Scientist: A methionine on one of the target's helices sits at the heart of this site. The target is an SCP2 domain-containing protein from Brevibacillus, and the binder is a nanobody, numbered sequentially along its chain.

Target: MTVQETMAALADKINANPAGLEGLRAVFHFQLKDSGLFQITFSENAVSVVEGGPDEAACILEMSDSNFIKLVRGELNPTMAFMMGKLKVKGDLGLSLKLQSILQKYQ

Starting nanobody: QVQLQESGGGLVQAGGSLRLSCAASGSTSGIFIMGWYRQAPGKQRELVAVIVAESINYADSVKGRFTISRDNAKNTVYLQMDSLRPEDTAVYYCNAVGPSREQDFYWGQGTQVTVSS

The two are predicted to dock like this:
């Protein structure tokens, strides 16, 4: 699957059953090595994904496209990836851990 | 700034155990993640174990033999190393990461672990 297909599938899963968000309100940027910048916005009961970064993000995640796909599929341990430098986090590290918890619920 | 001090290294026979400690001092209220790396002679430093709030992760090579734990009251992280093998011989480094926007990584000076056959 492509990055766009992976993001769309994730958004569809979350929006079909948003209880797993536990009321999260935040803007994330994903800076992907080949596919570029994507924004994911959590609005407590919904998620949206857009190309680019139209809003200010509290947390910016930098990784390769393949590692992003693995992350969403539950094939990459994000804590280990962060400590090994395969995943870089700028901004609020606490939000990145919250995101990890949410992604586990939809894998 | 955060200072990290490792202790507990030494010489041990294969099959034996050691417990490493890492005490954090200084501006420790911002410490978010703590962990252990190791570096054998001529090799790159590799991640061994990491503890983040409610989550613990291990490298595959030590899973089931090593246990990381943390005492928040003492700002200390431990690595219990059981069933030690000669290939576990390395300098073990404590690491801490703060919650800052620029990801402050702090390192200890290392403690030598030598496992004899």
């Amino acid at each position: 699957m492509t990055v766009q297909e992976t993001m769309a599938a994730l958004a569809d899963k979350i929006n079909a059953n948003p209880a797993g968000l536990e009321g999260l309100r935040a803007v994330f940027h994903f800076q992907l090595k080949d596919s570029g910048l994507f924004q994911i916005t959590f609005s407590e009961n919904a998620v949206s994904v857009v190309e680019g970064g139209p809003d200010e993000a509290a947390c910016i995640l930098e990784m390769s496209d393949s590692n992003f796909i693995k992350l969403v599929r539950g094939e990459l341990n994000p804590t280990m990836a962060f400590m090994m430098g395969k995943l870089k986090v700028k901004g609020d590290l606490g939000l990145s851990l919250k995101l990890q918890s949410i992604l586990q619920k939809y894998q | 700034q955060v200072q990290l001090q490792e202790s507990g290294g030494g010489l041990v026979q294969a099959g034996g155990s050691l417990r490493l400690s890492c005490a954090a001092s200084g501006s420790t209220s911002g410490i978010f993640i703590m962990g252990w790396y190791r570096q054998a002679p001529g090799k790159q430093r590799e991640l061994v174990a990491v503890i983040v709030a409610e989550s613990i992760n291990y490298a595959d090579s030590v899973k089931g033999r090593f246990t990381i734990s943390r005492d928040n009251a003492k700002n200390t992280v431990y690595l219990q190393m059981d069933s030690l093998r000669p290939e576990d011989t390395a300098v073990y480094y404590c690491n801490a990461v703060g919650p800052s926007r620029e990801q402050d990584f702090y390192w200890g000076q290392g403690t030598q672990v030598t496992v004899s056959s």

How do they meet?

Colleague: All structures and binding effects here are computed, not measured. That methionine, target M83, touches binder I33, Y37, L47, V50 and V97, with Y37 also hydrogen-bonding to its backbone. Binder F32 and V52 reach a second helical patch around target L97.

Scientist: Does V50P/F105V improve or worsen predicted binding?

Colleague: It worsens it. Binder V50 in CDR2 rests against target T79 and M83, and F105 in CDR3 against target F82. The candidate cannot be placed reliably. Proline may distort the backbone, and valine has less reach than phenylalanine.

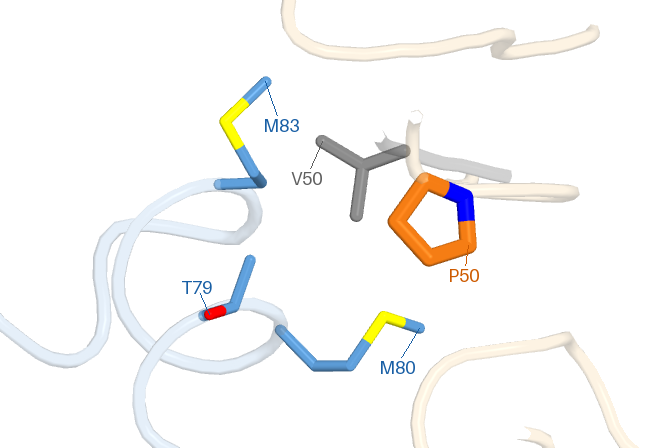
V50P laid onto the earlier pose near T79, M80 and M83, with the old side chain gray, the new orange and target residues blue. Dashes in these pictures mark polar contacts in a single prediction; the text counts only contacts that most of the models share.

Scientist: Characterise the effect of V50I/Q103E.

Colleague: Unfavourable: predicted binding suffers. Binder Q103 in CDR3 touches target F82 and V89 and hydrogen-bonds to V89's backbone. Glutamate lacks its amide donor, and isoleucine might crowd target M83, but the new pose is too uncertain to tell.

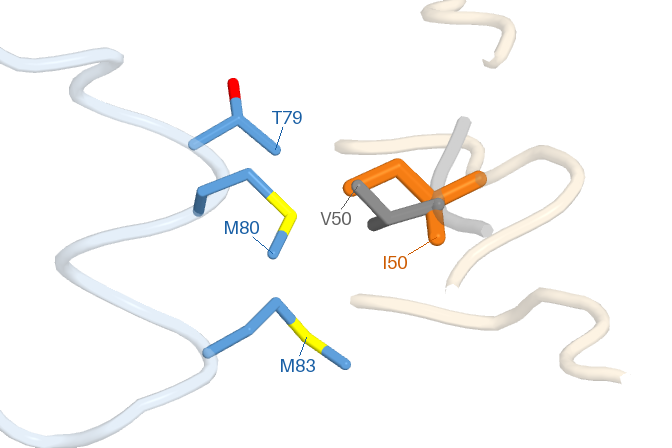
V50I beside target T79, M80 and M83.

Scientist: How does I33L/N57A rank against the working design?

Colleague: Below it in predicted binding. Binder I33 in CDR1 lies against target F82 and M83, while N57 in CDR2 hydrogen-bonds to target N77 and touches M80. Alanine cannot make that side-chain bond, and no dependable pose emerges.

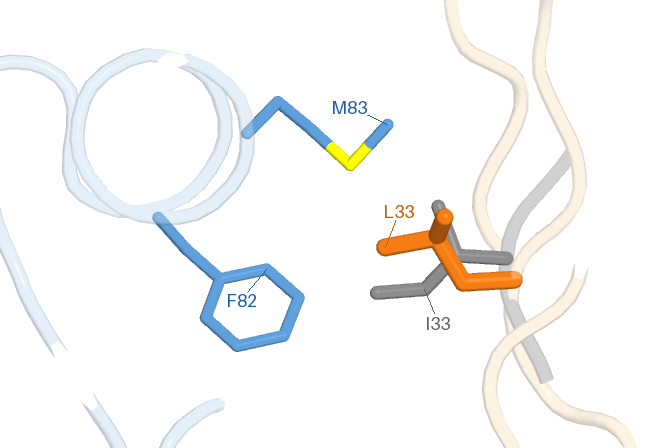
I33L beside target F82 and M83.

Scientist: A59M would impair recognition of the target. True?

Colleague: Not true; predicted recognition stays about steady. Binder A59 in CDR2 only grazes target M80, and methionine finds no lasting partner. The starting nanobody remains the working design.

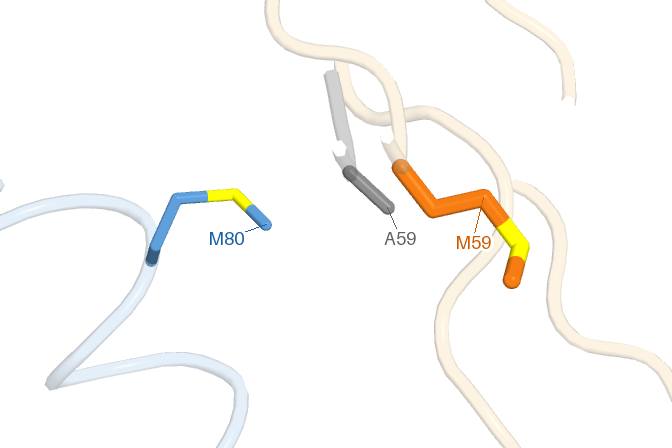
A59M near target M80.

Scientist: Does I33L/F105N help or hurt?

Colleague: It hurts predicted binding. Both original side chains touch target F82, and the new arrangement is unresolved. Leucine may fit position 33 poorly, though both candidates carrying it have another swap too.

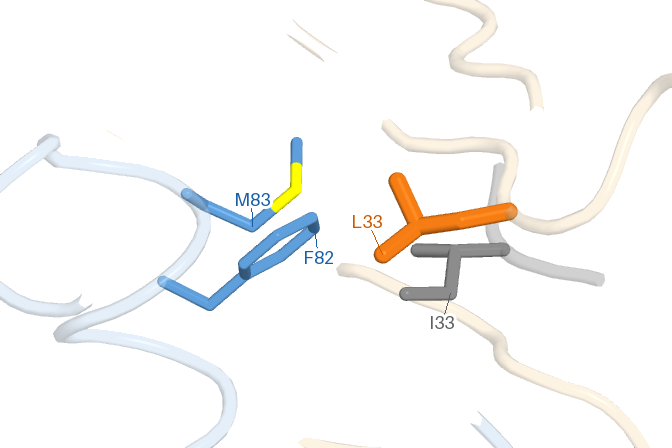
I33L next to target F82 and M83.

Scientist: What is the effect of Y58P/P99R/F105R?

Colleague: Favourable: predicted binding improves, and this becomes the working design. Binder R105 trades a nonpolar contact with target F82 for a hydrogen bond to its backbone, a plausible role for arginine's long reach. P58 and R99 only skim the target. Elsewhere, binder V50 gains target M80, R101 gains G91 and Q103 gains L93. No one swap can take the credit.

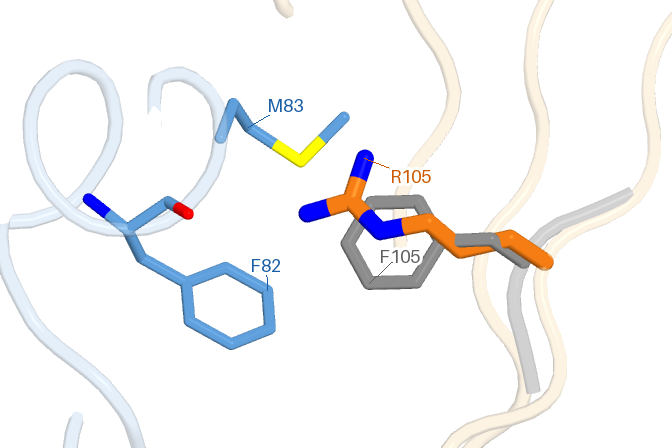
F105R beside target F82 and M83.

Scientist: Where does F32W/P58L/Q103Y rank?

Colleague: Below the working design, by prediction. Binder Y103 spreads over target F82, V89, G91 and L93, bonding to the G91 and L93 backbone instead of V89's. But W32 in CDR1 keeps only target L93, giving up G94 and L97, and binder V50 loses target T79. L58 stays peripheral. Richer contact in one place need not improve the whole.

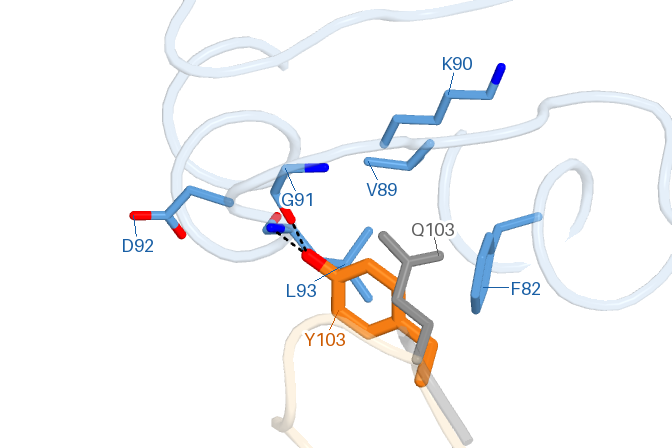
Q103Y among target F82, V89, G91 and L93.

Scientist: Is it true that N57H/A59F would impair recognition?

Colleague: True, according to the prediction. Binder N57 bonds to target N77 and touches T79 and M80, with A59 at the fringe. Two rings may crowd this edge, though there is no trustworthy pose to confirm it.

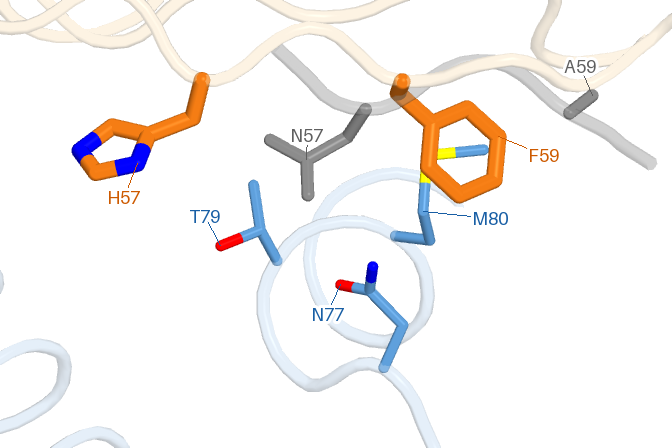
N57H and A59F laid onto the earlier pose near target N77, T79 and M80.

Scientist: Does F32Y/V50M/V52F improve binding or worsen it?

Colleague: It is predicted to worsen it greatly. Binder F32 and V52 cover target L97, while V50 fits against T79, M80 and M83. All the swaps add bulk, so crowding is plausible, but the candidate's placement is unclear.

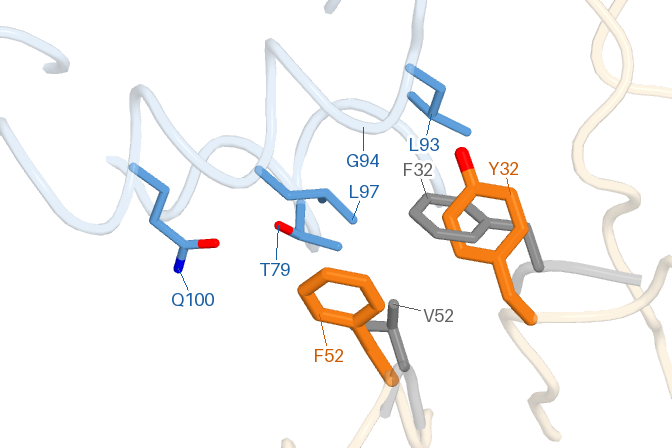
F32Y and V52F near target T79, L93, G94 and L97.

Scientist: How would you characterise N95V/E102P?

Colleague: Favourable for predicted binding, so both CDR3 swaps carry forward. Binder E102 has no stable partner, whereas P102 settles against target F82, V89 and L93. Binder R99 now forms a salt bridge with target D92 and a backbone-to-backbone hydrogen bond with L93, and I33 also reaches L93. That comes at some cost, including binder Q103's bond to target V89. Proline may shape the loop while supplying a nonpolar ring. V95, like the asparagine, only brushes target M83, but its share is unknown.

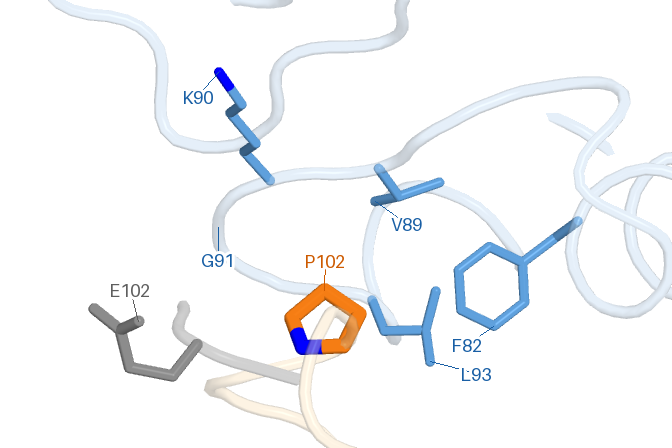
E102P near target F82, V89 and L93, with the old binder laid onto the new pose.

Scientist: How should F32I/R99K/P102L be ranked?

Colleague: Lower in predicted binding. Binder I32 keeps target L93 and L97, but L102 loses its hold on the target. K99 makes neither the salt bridge to target D92 nor the bond to L93, so positive charge alone does not secure them here. Binder Q103 gains bonds to the target V89 and G91 backbone, apparently without compensating.

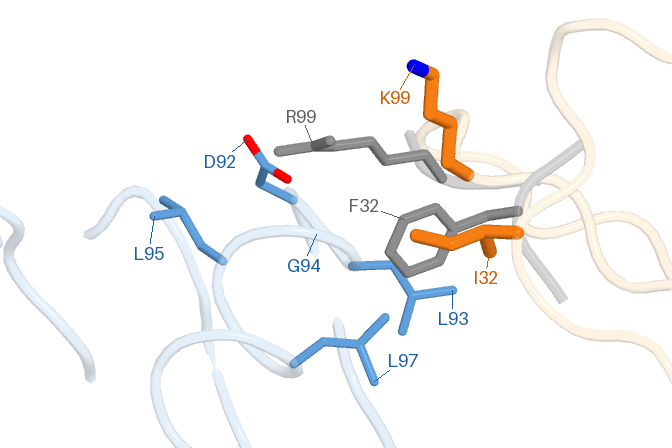
F32I and R99K near target D92, L93, G94 and L97.

Scientist: P58G/P102A would impair recognition. True?

Colleague: True, predicted recognition suffers. Neither new residue stays in contact. Binder N57 loses target N77 and M80, D60 bonds to N77 instead, and I33 shifts from target L93 to T79. Removing the prolines may loosen the loops and let the nanobody slide.

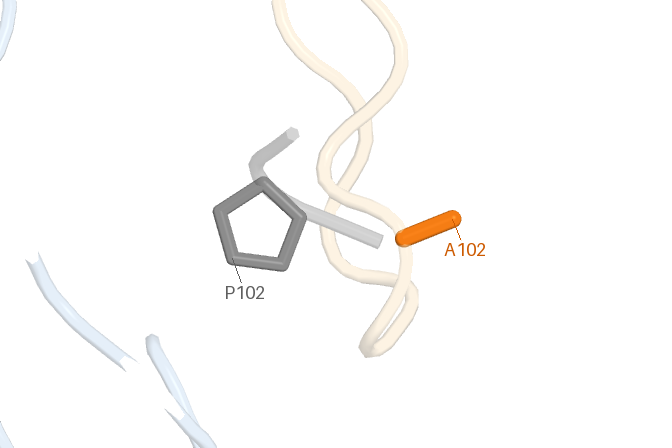
P102A with the old binder laid onto the new pose and no target residue close enough to draw.

Scientist: Is N57D/P58Y/R99S better or worse?

Colleague: Worse, as modelled. Binder D57 preserves the contacts with target N77 and M80, and Y58 remains marginal. S99 keeps the backbone bond to target L93 but cannot form a salt bridge with D92. That loss may matter, as may binder V50's separation from target M80.

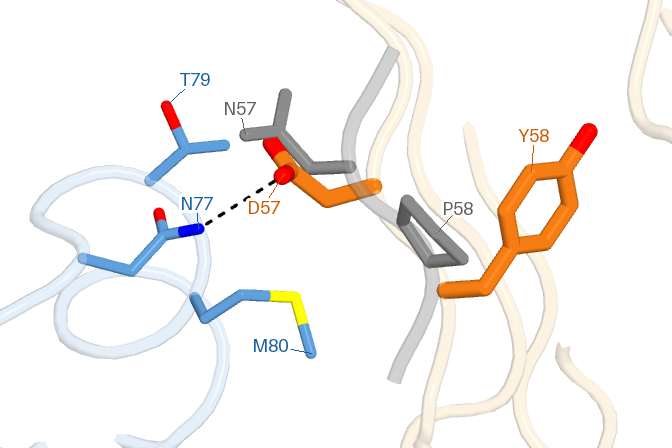
N57D and P58Y near target N77, T79 and M80.

Scientist: Describe the effect of R99V/P102V.

Colleague: Unfavourable for predicted binding. Binder V99 loses both the salt bridge to target D92 and the bond to L93, while V102 leaves the F82, V89 and L93 patch. Like leucine and alanine, valine misses proline's contacts, suggesting that loop shape matters beyond hydrophobicity, although each comes with other swaps.

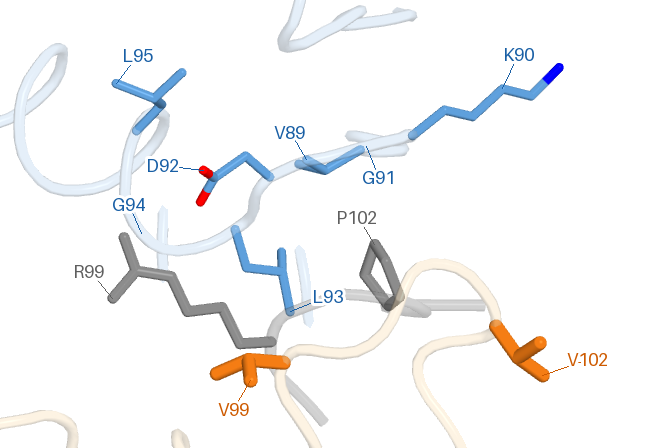
R99V and P102V near target V89, D92 and L93.

Scientist: Where does P58F/R105Y stand against the working design?

Colleague: Below it, in the prediction. Binder R105 at this point hydrogen-bonds to the backbone of target F82 and M83. Y105 touches both without those bonds, suggesting that a donor serves better than a ring here. F58 merely skims target M80, and binder V50 loses target T79 and M80.

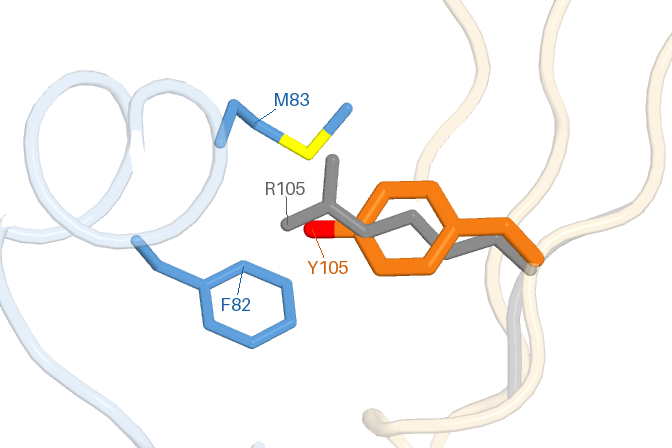
R105Y beside target F82 and M83.

Scientist: Would F32L impair recognition?

Colleague: No, predicted recognition improves, and the swap is kept. Binder L32 retains target L93 and L97 and gives up G94, while binder V97 gains target L93. This lone swap earns the credit, perhaps because a smaller side chain lets its neighbours settle closer. Isoleucine reaches the same target leucines, so the earlier F32I candidate may owe its setback to its other swaps.

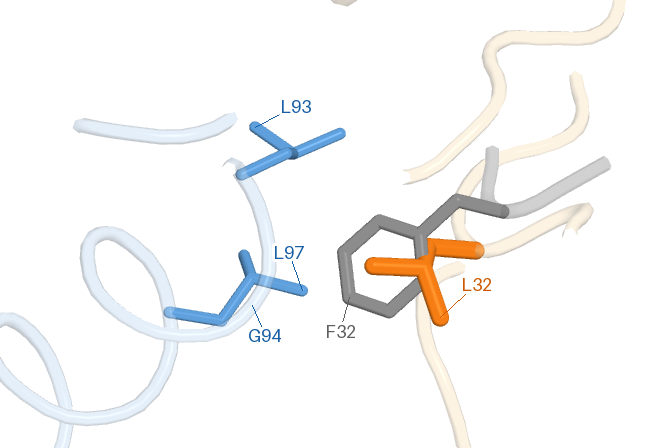
F32L beside target L93, G94 and L97.

Scientist: Which design comes out best overall?

Colleague: The one carrying F32L/Y58P/N95V/P99R/E102P/F105R. Its predicted binding is far better than the start's, and its interface is confidently modelled.

Final nanobody: QVQLQESGGGLVQAGGSLRLSCAASGSTSGILIMGWYRQAPGKQRELVAVIVAESINPADSVKGRFTISRDNAKNTVYLQMDSLRPEDTAVYYCVAVGRSRPQDRYWGQGTQVTVSS

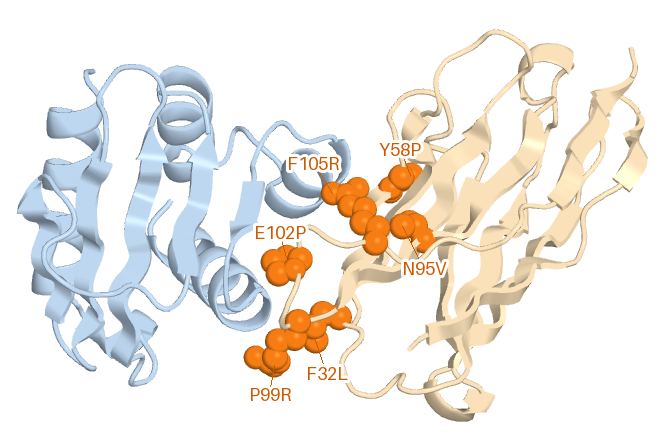
The whole final complex, with the target pale blue, the binder pale orange and side chains that differ from the start as orange spheres.

Scientist: What does this target want from a binder?

Colleague: The predictions favour a snug nonpolar surface around target M80, F82 and M83, supplied by binder I33, L47, V50, V95 and V97. Target L93 and L97 suit modest aliphatic side chains, with leucine at binder position 32 and valine at 52, while proline at 102 fits against target F82, V89 and L93.

They also favour polar anchors: binder N57 to target N77, Y37 to the M83 backbone, R105 to the F82 and M83 backbone, and R99 to D92 and the L93 backbone. They lean against extra bulk at binder positions 32, 50 and 52, and against replacing R99, P102 or R105, with the caution that all of that evidence comes from combined swaps.